# An antibody Fv against ribosomal protein uS17

An arginine in the target's N-terminal tail lies among residues from both chains of the starting antibody. The target is the small ribosomal subunit protein uS17 of Bifidobacterium adolescentis. All structures and outcomes here come from computation, and none from measurement.

Target sequence: MAEERNFRKVRRGYVVSDKMDKTISVELEQRSTHPLYGKVVRSTRTVKVHDEHNEAHIGDLVSIMETRPLSKTKRWRLDSIIERAK

Starting Fv: VH: QVQLQETGGGLVQPGGSMKISCVTSGFTFSTYSMSWVRQSPGKGLEWVAEIKDKYDGYTTYYAPSVKGRFTVSRDDSQNMVYLQMNNLRAEDTGIYYCAQQRNYDYALQYWGQGTTVTVSS VL: DIVLTQTPLTLPVSPGQRATISCRASQSVVKDGMILLNWYQQKPGQPPKLLVHADFTLASGVPARFSGSGSGTDFTLTIHPVEPEDFATYYCQQSFAIVLTFGGGTKLEIK

This is the structural model for those sequences.
């Protein structure tokens, strides 16, 4: 069989902080199943995202992609800006 | 708007060398992998080489038909990708396209207009 | 290398009709449920243009009359209804392997 390509996780979320150089914070929605009743539960978490050229700003809807660790807490990078804030 | 433009093609003798270039604009070049794809009447479309972005360490991949003879490189400060082609053969003749590669699924999202390389004695 | 075999080589259709183009892969191009089979359109004198990428997703700006389908090793691009601007050559391409490969092409011609 031919040697396969590796694939990365991609997520979408809103930028909630853009104060740091080359780093944004992006809020991600997570879905899980309630352990007792099996219904879908939604929660959020914030991840640090590398933004090499400081392109994204608070309120932007962005696509982010898993990357090799850039720091202890930064394991995501900006993929694209889907929609600019109004 | 995304733009890609290849240059540097022309006529070269078998065994010769040639370097072709691609200048890009309209996207954040440093965060995308780039590929070279060639097209000829005899072999159709053939992916040739790929260079990852800096966050993937500029890793390169080559088609078996060119490995050891071709070298892909990039200059993120100038938004340029290059293909150095050595020990050229008649079967390397074709139109060479550069393309922006999608990061998620590796599909070739945007393509340049191509530059023609002719290997003939 | 993964070989992609397209049929037919030439497909005559009239505007308004349905066009169906097949691509068969020499091995599965599905990884963890993700379908890694892309489609491109190429008109004379132009580079290929991405139409469909992973999981049969239409590229930005591609009209809904284009659709991809299939599974495993057998894939189909469908154009319905065919419009005059759709007469072109269509290529499949797999992104499953490190070595990317293309099908031989299907030329959609006016009947």
């Amino acid at each position: 069989m031919a040697e396969e390509r590796n694939f990365r996780k991609v997520r979408r979320g809103y930028v909630v902080s853009d104060k740091m150089d080359k780093t944004i914070s992006v809020e991600l929605e997570q879905r899980s199943t309630h352990p007792l009743y099996g219904k879908v539960v939604r929660s959020t978490r914030t991840v640090k995202v590398h933004d090499e050229h400081n392109e994204a700003h608070i309120g932007d809807l962005v696509s982010i992609m898993e990357t090799r660790p850039l720091s202890k807490t930064k394991r995501w990078r900006l993929d694209s800006i889907i929609e600019r804030a109004k | 708007q995304v733009q890609l433009q290849e240059t540097g093609g022309g006529l070269v003798q078998p065994g010769g060398s040639m370097k072709i270039s691609c200048v890009t604009s309209g996207f954040t070049f440093s965060t995308y992998s780039m590929s070279w794809v060639r097209q000829s009447p005899g072999k159709g479309l053939e992916w040739v080489a790929e260079i990852k972005d800096k966050y993937d360490g500029y890793t390169t991949y080559y088609a078996p038909s060119v490995k050891g003879r071709f070298t892909v490189s990039r200059d993120d400060s100038q938004n340029m990708v290059y293909l150095q082609m050595n020990n050229l053969r008649a079967e390397d003749t074709g139109i060479y396209y550069c393309a922006q590669q999608r990061n998620y699924d590796y599909a070739l999202q945007y393509w340049g207009q191509g530059t023609t390389v002719t290997v003939s004695s | 290398d993964i070989v992609l075999t397209q049929t037919p080589l030439t497909l005559p259709v009239s505007p308004g009709q349905r066009a169906t183009i097949s691509c068969r892969a020499s091995q599965s191009v599905v990884k963890d449920g993700m379908i890694l089979l892309n489609w491109y359109q190429q008109k004379p004198g132009q580079p290929p243009k991405l139409l469909v990428h992973a999981d049969f997703t239409l590229a930005s700006g591609v009209p809904a009359r284009f659709s991809g389908s299939g599974s495993g090793t057998d894939f189909t691009l469908t154009i319905h209804p065919v419009e005059p601007e759709d007469f072109a050559t269509y290529y499949c391409q797999q992104s499953f392997a490190i070595v990317l490969t293309f099908g031989g092409g299907t030329k959609l011609e006016i009947k």

Numbering runs sequentially along each chain, without an antibody scheme. Binder residues are marked heavy or light, and each design is compared with the parent sequence, the best so far.

The light chain lines the tail from target Ala2 to Phe7, while heavy Glu50 forms a salt bridge with that arginine, target Arg5. CDR-H2 meets target His50, Glu52, Leu70 and Arg77, and CDR-H3 reaches target Val10 and Met65.

## The rim around target His53

The heavy p.Thr28Tyr + p.Gly57Ser variant, set against the starting sequence, is a stronger predicted binder. In CDR-H1, heavy Thr28 rests on target His53 and hydrogen bonds to target Glu55; tyrosine gives up that bond and lies against both. In CDR-H2, heavy Ser57 grazes target Arg68, where glycine has no steady contact. Broader rim coverage may help, though neither change is isolated. This design becomes the parent sequence.

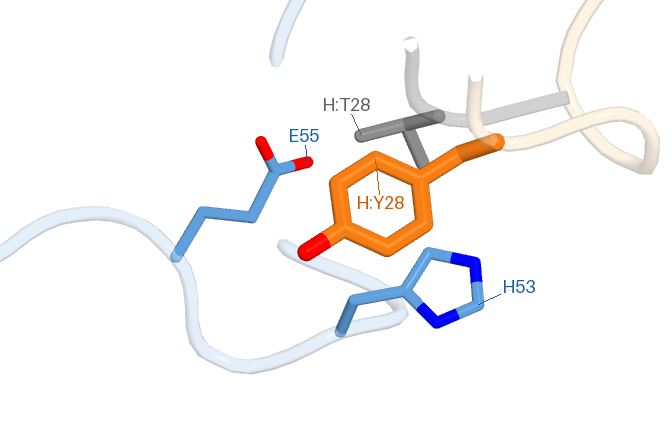
Heavy p.Thr28Tyr beside target His53 and Glu55, with the old side chain gray, the new one orange and target residues blue. Only one of the repeated predictions is pictured each time, with dashes for its possible hydrogen bonds; some don't hold up in repeat predictions, and the text doesn't count them.

What heavy p.Ser30Thr does to predicted binding is leave it about as it is. This CDR-H1 position goes from brushing target His53 to hydrogen bonding with it. A bond at the rim may only replace one to water, and the change is not kept.

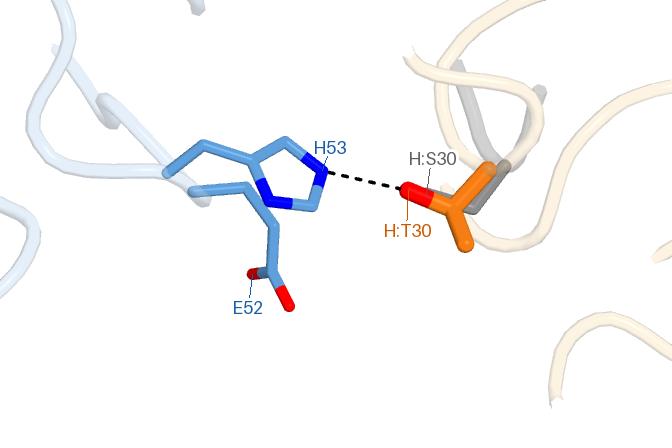
Heavy p.Ser30Thr with target Glu52 and His53.

## The target's strands and tail

In the heavy p.Asn103Asp + light p.Ser95Ile variant, the modelled hold on the target is weaker. In the parent sequence, heavy Asn103 of CDR-H3 rests on target Met65, and light Ser95 of CDR-L3 skims target Arg5 and Phe7. The variant cannot be placed reliably, so a charge beside methionine and crowding near the tail are only possible causes. Both changes are dropped.

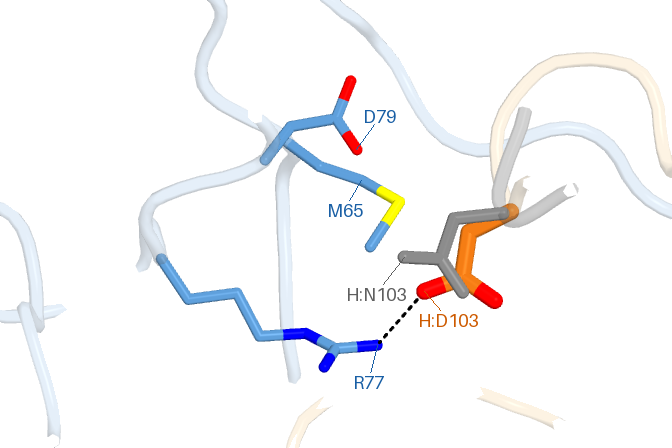
Heavy p.Asn103Asp with target Met65, Arg77 and Asp79.

Summary for light p.Phe96Trp: a neutral change in predicted binding, and not retained. The larger CDR-L3 ring keeps the contact with target Glu4 and the backbone bond to target Arg5, and also reaches target Ala2. Light Lys31 settles against target Glu4 but loses its bond to the target Arg5 backbone, so gains and losses may cancel.

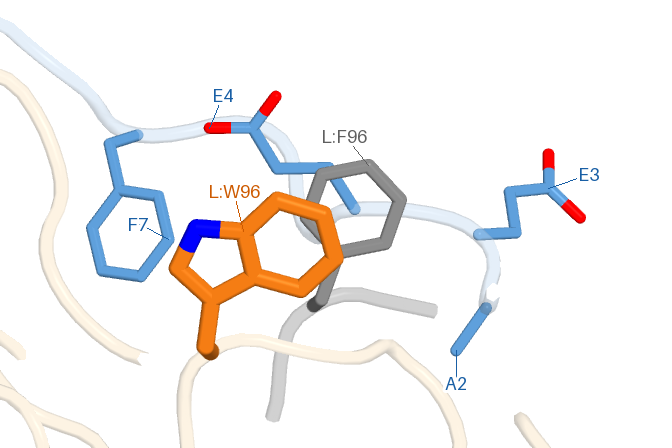
Light p.Phe96Trp with target Ala2, Glu3, Glu4 and Phe7.

Following heavy p.Ser30Gly + p.Asp53Arg, the Fv is predicted to bind more weakly. Heavy Ser30 offers only a faint touch on target His53, whereas heavy Asp53 in CDR-H2 forms a salt bridge with target Arg77. Charge reversal is the likelier culprit, but the changes come together and yield no dependable pose. The parent sequence stands.

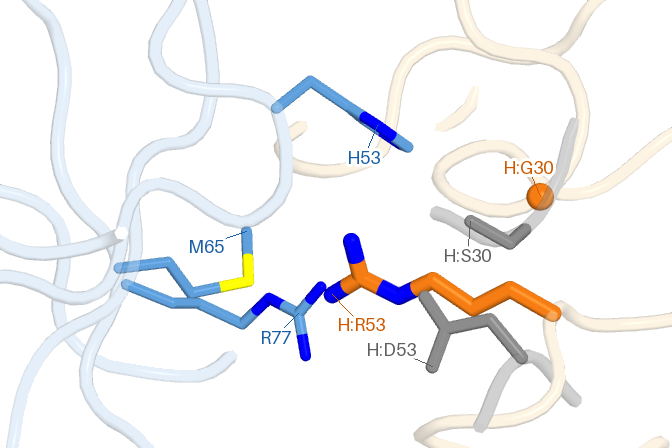
Heavy p.Asp53Arg and p.Ser30Gly with target His53, Met65 and Arg77.

Against the target, light p.Thr57Asn + p.Ser95Thr makes for an essentially unchanged binder in the prediction. Light position 57, in CDR-L2, has no lasting contact either way, and light Thr95 skims target Arg5 and Phe7 as serine does. Heavy Lys54 gains a backbone bond to target Arg68, to no evident benefit. Neither change is kept.

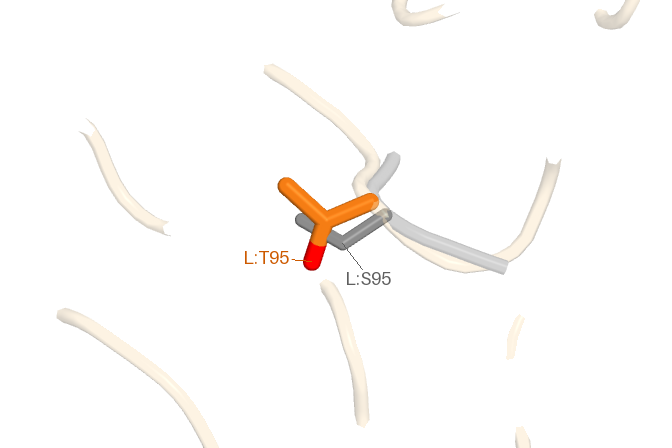
Light p.Ser95Thr, with no target residue near enough to draw.

The heavy p.Tyr55Ala + light p.Ala97Arg variant, set against the parent sequence, is a weaker predicted binder and is discarded. Heavy Tyr55 lies among target His50, Glu52, Leu70 and Arg77, hydrogen bonding to the first two, and alanine cannot fill that space. The other change brings a positive charge to where light Ala97 bonds through its backbone to target Arg5. Either could hurt, and the variant's placement is too uncertain to say more.

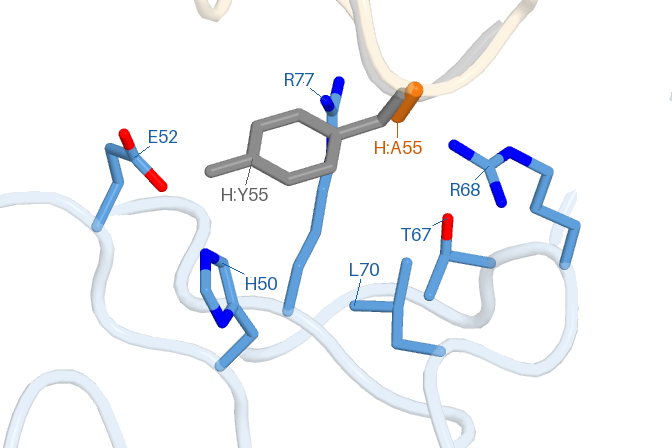
Heavy p.Tyr55Ala with target His50, Glu52, Thr67, Arg68, Leu70 and Arg77.

What heavy p.Thr31Ser + p.Tyr104Arg does to predicted binding is strengthen it. In CDR-H1, heavy Ser31 keeps threonine's faint touch on target Arg77 but not on target His53. In CDR-H3, heavy Arg104 lies against target Val10 as tyrosine does, while heavy Tyr55 loses its hydrogen bonds to target His50 and Glu52. These contacts do not explain the gain. Both changes enter the parent sequence.

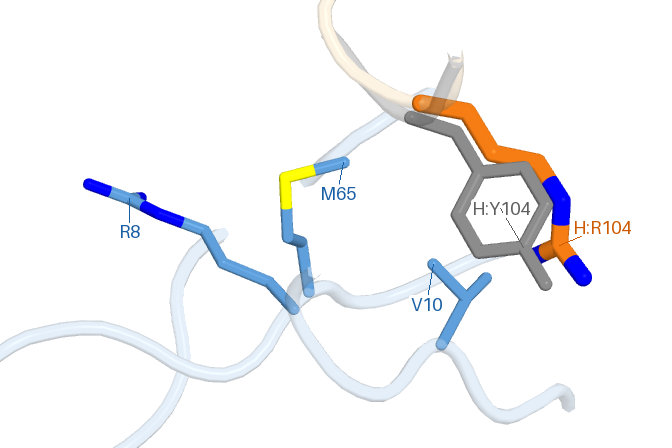
Heavy p.Tyr104Arg with target Arg8, Val10 and Met65.

In the heavy p.Thr59Glu + light p.Gln27Met variant, the computed hold is weaker. Light Gln27 of CDR-L1 hydrogen bonds to the backbone of target Ala2, which a methionine side chain cannot do. The pose shifts: light Met27 meets target Tyr37, and heavy position 59, previously without steady contact, brushes target Arg31. Losing a tether to the tail may contribute, and the pair is set aside.

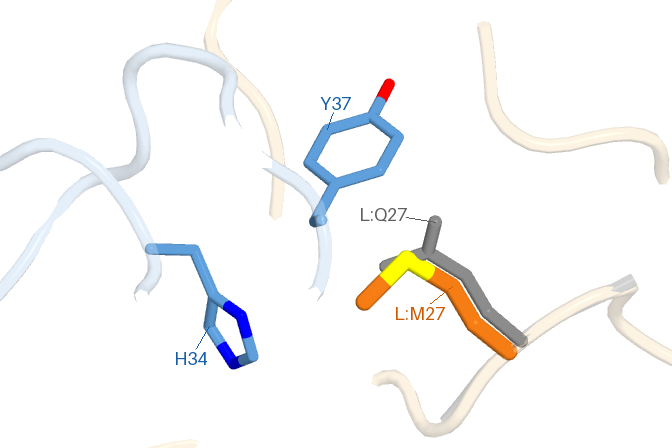
Light p.Gln27Met with target His34 and Tyr37, the old binder laid onto the new pose.

Summary for heavy p.Asn103Trp + light p.Leu100Gly: a large predicted setback, with no trustworthy pose. Tryptophan adds much bulk where heavy Asn103 meets target Met65, and glycine removes the CDR-L3 side chain that supports target Arg5. Crowding, a cavity or both could be responsible. Neither change goes forward.

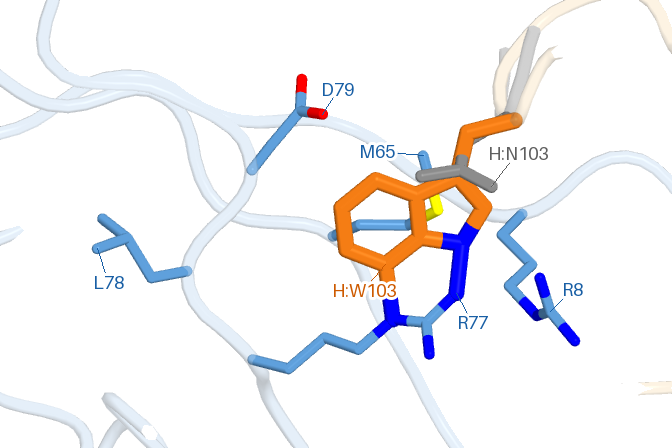
Heavy p.Asn103Trp with target Arg8, Met65, Arg77, Leu78 and Asp79.

## CDR-H2 and CDR-L3

Following heavy p.Tyr55Leu + light p.Leu100Asp, predicted binding is about as strong as before. Heavy Leu55 keeps tyrosine's contacts with target His50, Leu70 and Arg77, suggesting that nonpolar bulk can serve here. Light Asp100 swaps packing against target Arg5 for a salt bridge, while light Gln27 and Lys31 lose their bonds to the tail's backbone. The effects may offset each other, and the parent sequence stays.

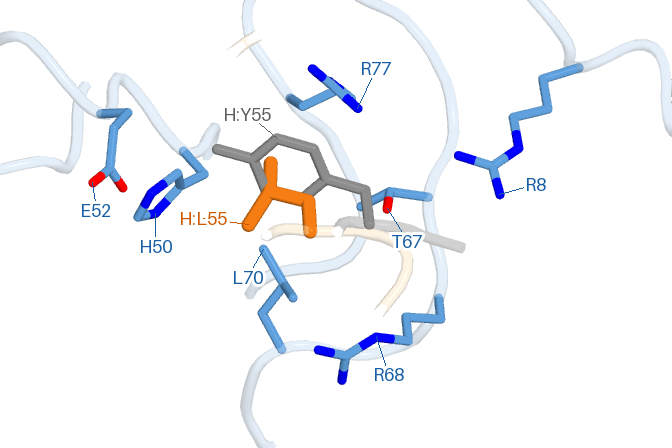
Heavy p.Tyr55Leu with target Arg8, His50, Glu52, Thr67, Arg68, Leu70 and Arg77.

Against the target, heavy p.Tyr28Lys + p.Lys54His makes for a far worse predicted binder. Heavy Lys28 still touches target His53 but loses target Glu55, despite their opposite charges. Heavy His54 gives up lysine's salt bridge with target Glu52 and makes only a backbone bond to target Arg68. Both positions seem to lose side-chain contact with little in return, and both changes are dropped.

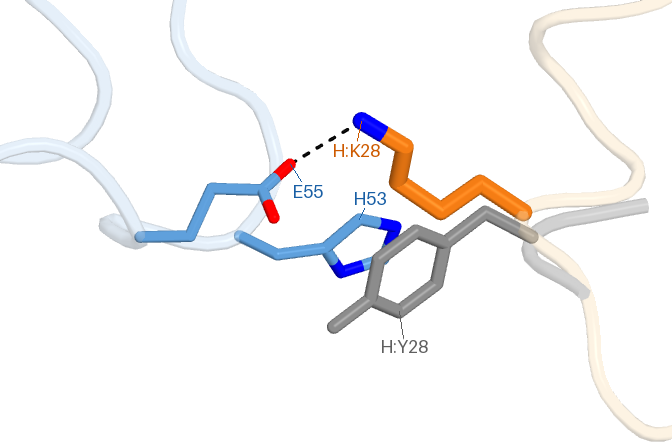
Heavy p.Tyr28Lys with target His53 and Glu55.

The light p.Phe96Asn + p.Ala97Pro variant, set against the parent sequence, is a much weaker predicted binder and is not kept. Both original residues bond to target Arg5 through their backbones, and light Phe96 also covers target Glu4. Losing the ring and constraining the loop with proline may spoil this fit, though no reliable pose confirms it.

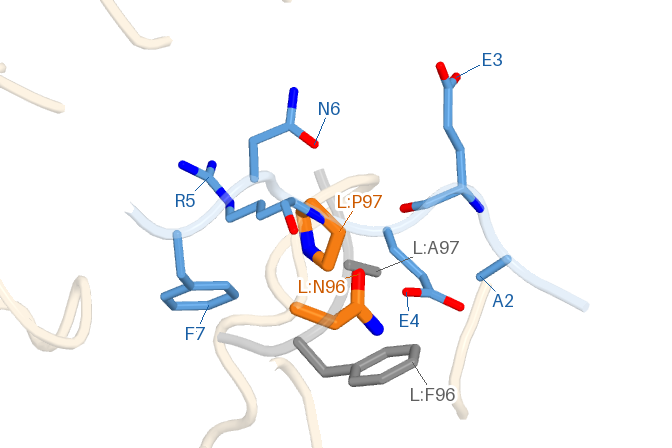
Light p.Ala97Pro and p.Phe96Asn, laid onto the earlier design's pose, with target Ala2 through Phe7.

What light p.Leu100Ile does to predicted binding is leave it much the same. Isoleucine rests against target Arg5 as leucine does, so the exact branching seems unimportant. Leucine stays.

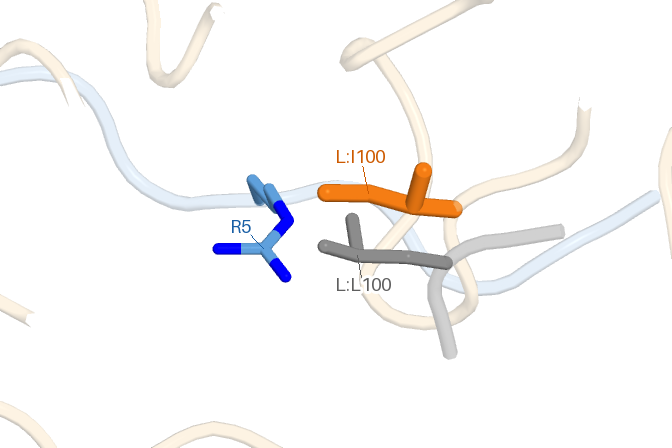
Light p.Leu100Ile with target Arg5.

In the heavy p.Tyr55Lys variant, the modelled hold is weaker, and tyrosine is retained. Lysine loses the contacts with target His50 and Leu70 and puts a positive charge beside target Arg77. The salt bridges from heavy Asp53 to target Arg77 and from heavy Lys54 to target Glu52 also disappear. Repulsion and poorer packing probably unsettle the loop.

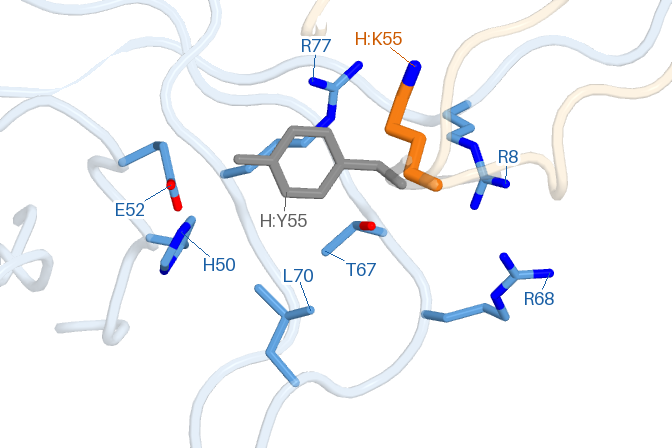
Heavy p.Tyr55Lys with target Arg8, His50, Glu52, Thr67, Arg68, Leu70 and Arg77.

Summary for heavy p.Lys54Trp: a large predicted improvement. The salt bridge with target Glu52 gives way to an indole lying against target His50 and Leu70, plus a backbone bond to target Arg68. Heavy Ser31 gains a backbone bond to target Arg77, and heavy Arg104 reaches target Met65. Covering this patch with a broad ring appears worth more than the charge pair. This design becomes the parent sequence.

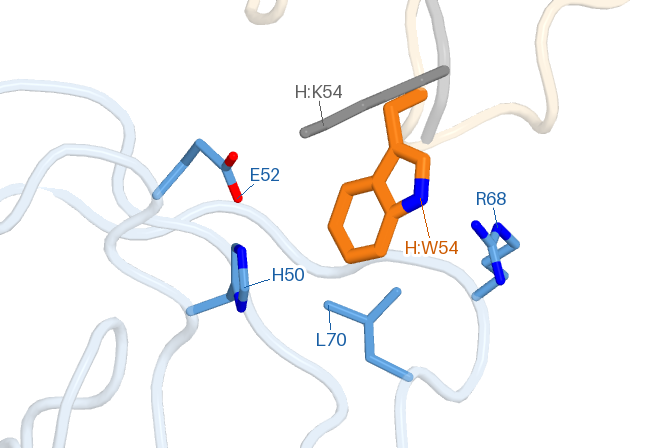
Heavy p.Lys54Trp with target His50, Glu52, Arg68 and Leu70.

Following heavy p.Trp54Ile + p.Tyr55Pro, the Fv is predicted to bind far more weakly. Heavy Ile54 only grazes target Glu52 and heavy Pro55 touches only target Arg77, so both leave target His50, Leu70 and Arg68. Heavy Arg104 also loses the hydrogen bond to target Ser63 and salt bridge with target Asp79 that it makes in the parent sequence. Smaller side chains and an altered backbone may both contribute, and the pair is dropped.

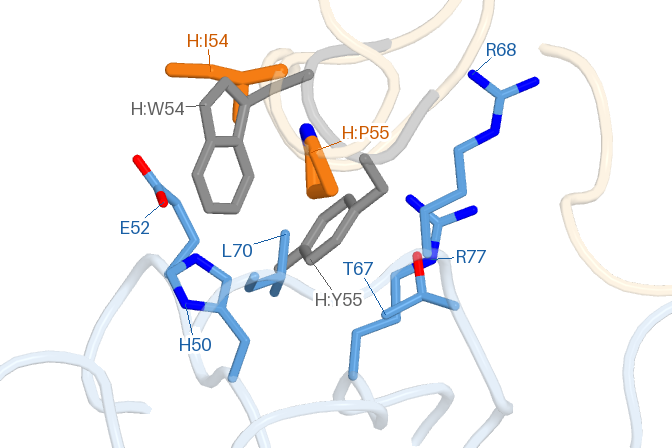
Heavy p.Tyr55Pro and p.Trp54Ile with target His50, Glu52, Thr67, Arg68, Leu70 and Arg77.

## What the target wants

The best design carries heavy p.Thr28Tyr + p.Thr31Ser + p.Lys54Trp + p.Tyr55's unchanged neighbourhood completed by p.Gly57Ser, together with heavy p.Tyr104Arg, and keeps the starting light chain. It is predicted to bind far better than the start, with moderate confidence in the modelled interface.

Final Fv: VH: QVQLQETGGGLVQPGGSMKISCVTSGFYFSSYSMSWVRQSPGKGLEWVAEIKDWYDSYTTYYAPSVKGRFTVSRDDSQNMVYLQMNNLRAEDTGIYYCAQQRNRDYALQYWGQGTTVTVSS VL: DIVLTQTPLTLPVSPGQRATISCRASQSVVKDGMILLNWYQQKPGQPPKLLVHADFTLASGVPARFSGSGSGTDFTLTIHPVEPEDFATYYCQQSFAIVLTFGGGTKLEIK

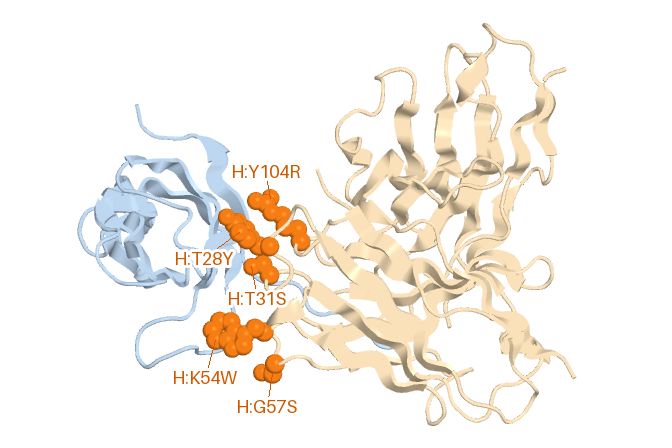
The final complex, with the target pale blue, the binder pale orange and side chains that differ from the start as orange spheres.

The predictions favor broad coverage of target His50 and Leu70: tryptophan at heavy 54, the only gain traced to a single change, and tyrosine or perhaps leucine at heavy 55. Acidic heavy Glu50, Asp53 and Asp56 complement target Arg5, Arg77 and Arg8, respectively. Heavy Tyr28 covers the rim, and heavy Arg104 spans target Val10 and Met65 to reach target Ser63 and Asp79, though each arrives with a second change.

Along the tail, the predictions favor preserving the backbone bonds of light 96 to 98, an aromatic ring at light 96, polar light Gln27, and leucine or isoleucine at light 100. They disfavor positive charge beside target Arg77. On the weaker evidence of paired changes, they also disfavor proline at heavy 55 or light 97, very small residues at heavy 55 or light 100, and aspartate or tryptophan in place of heavy Asn103.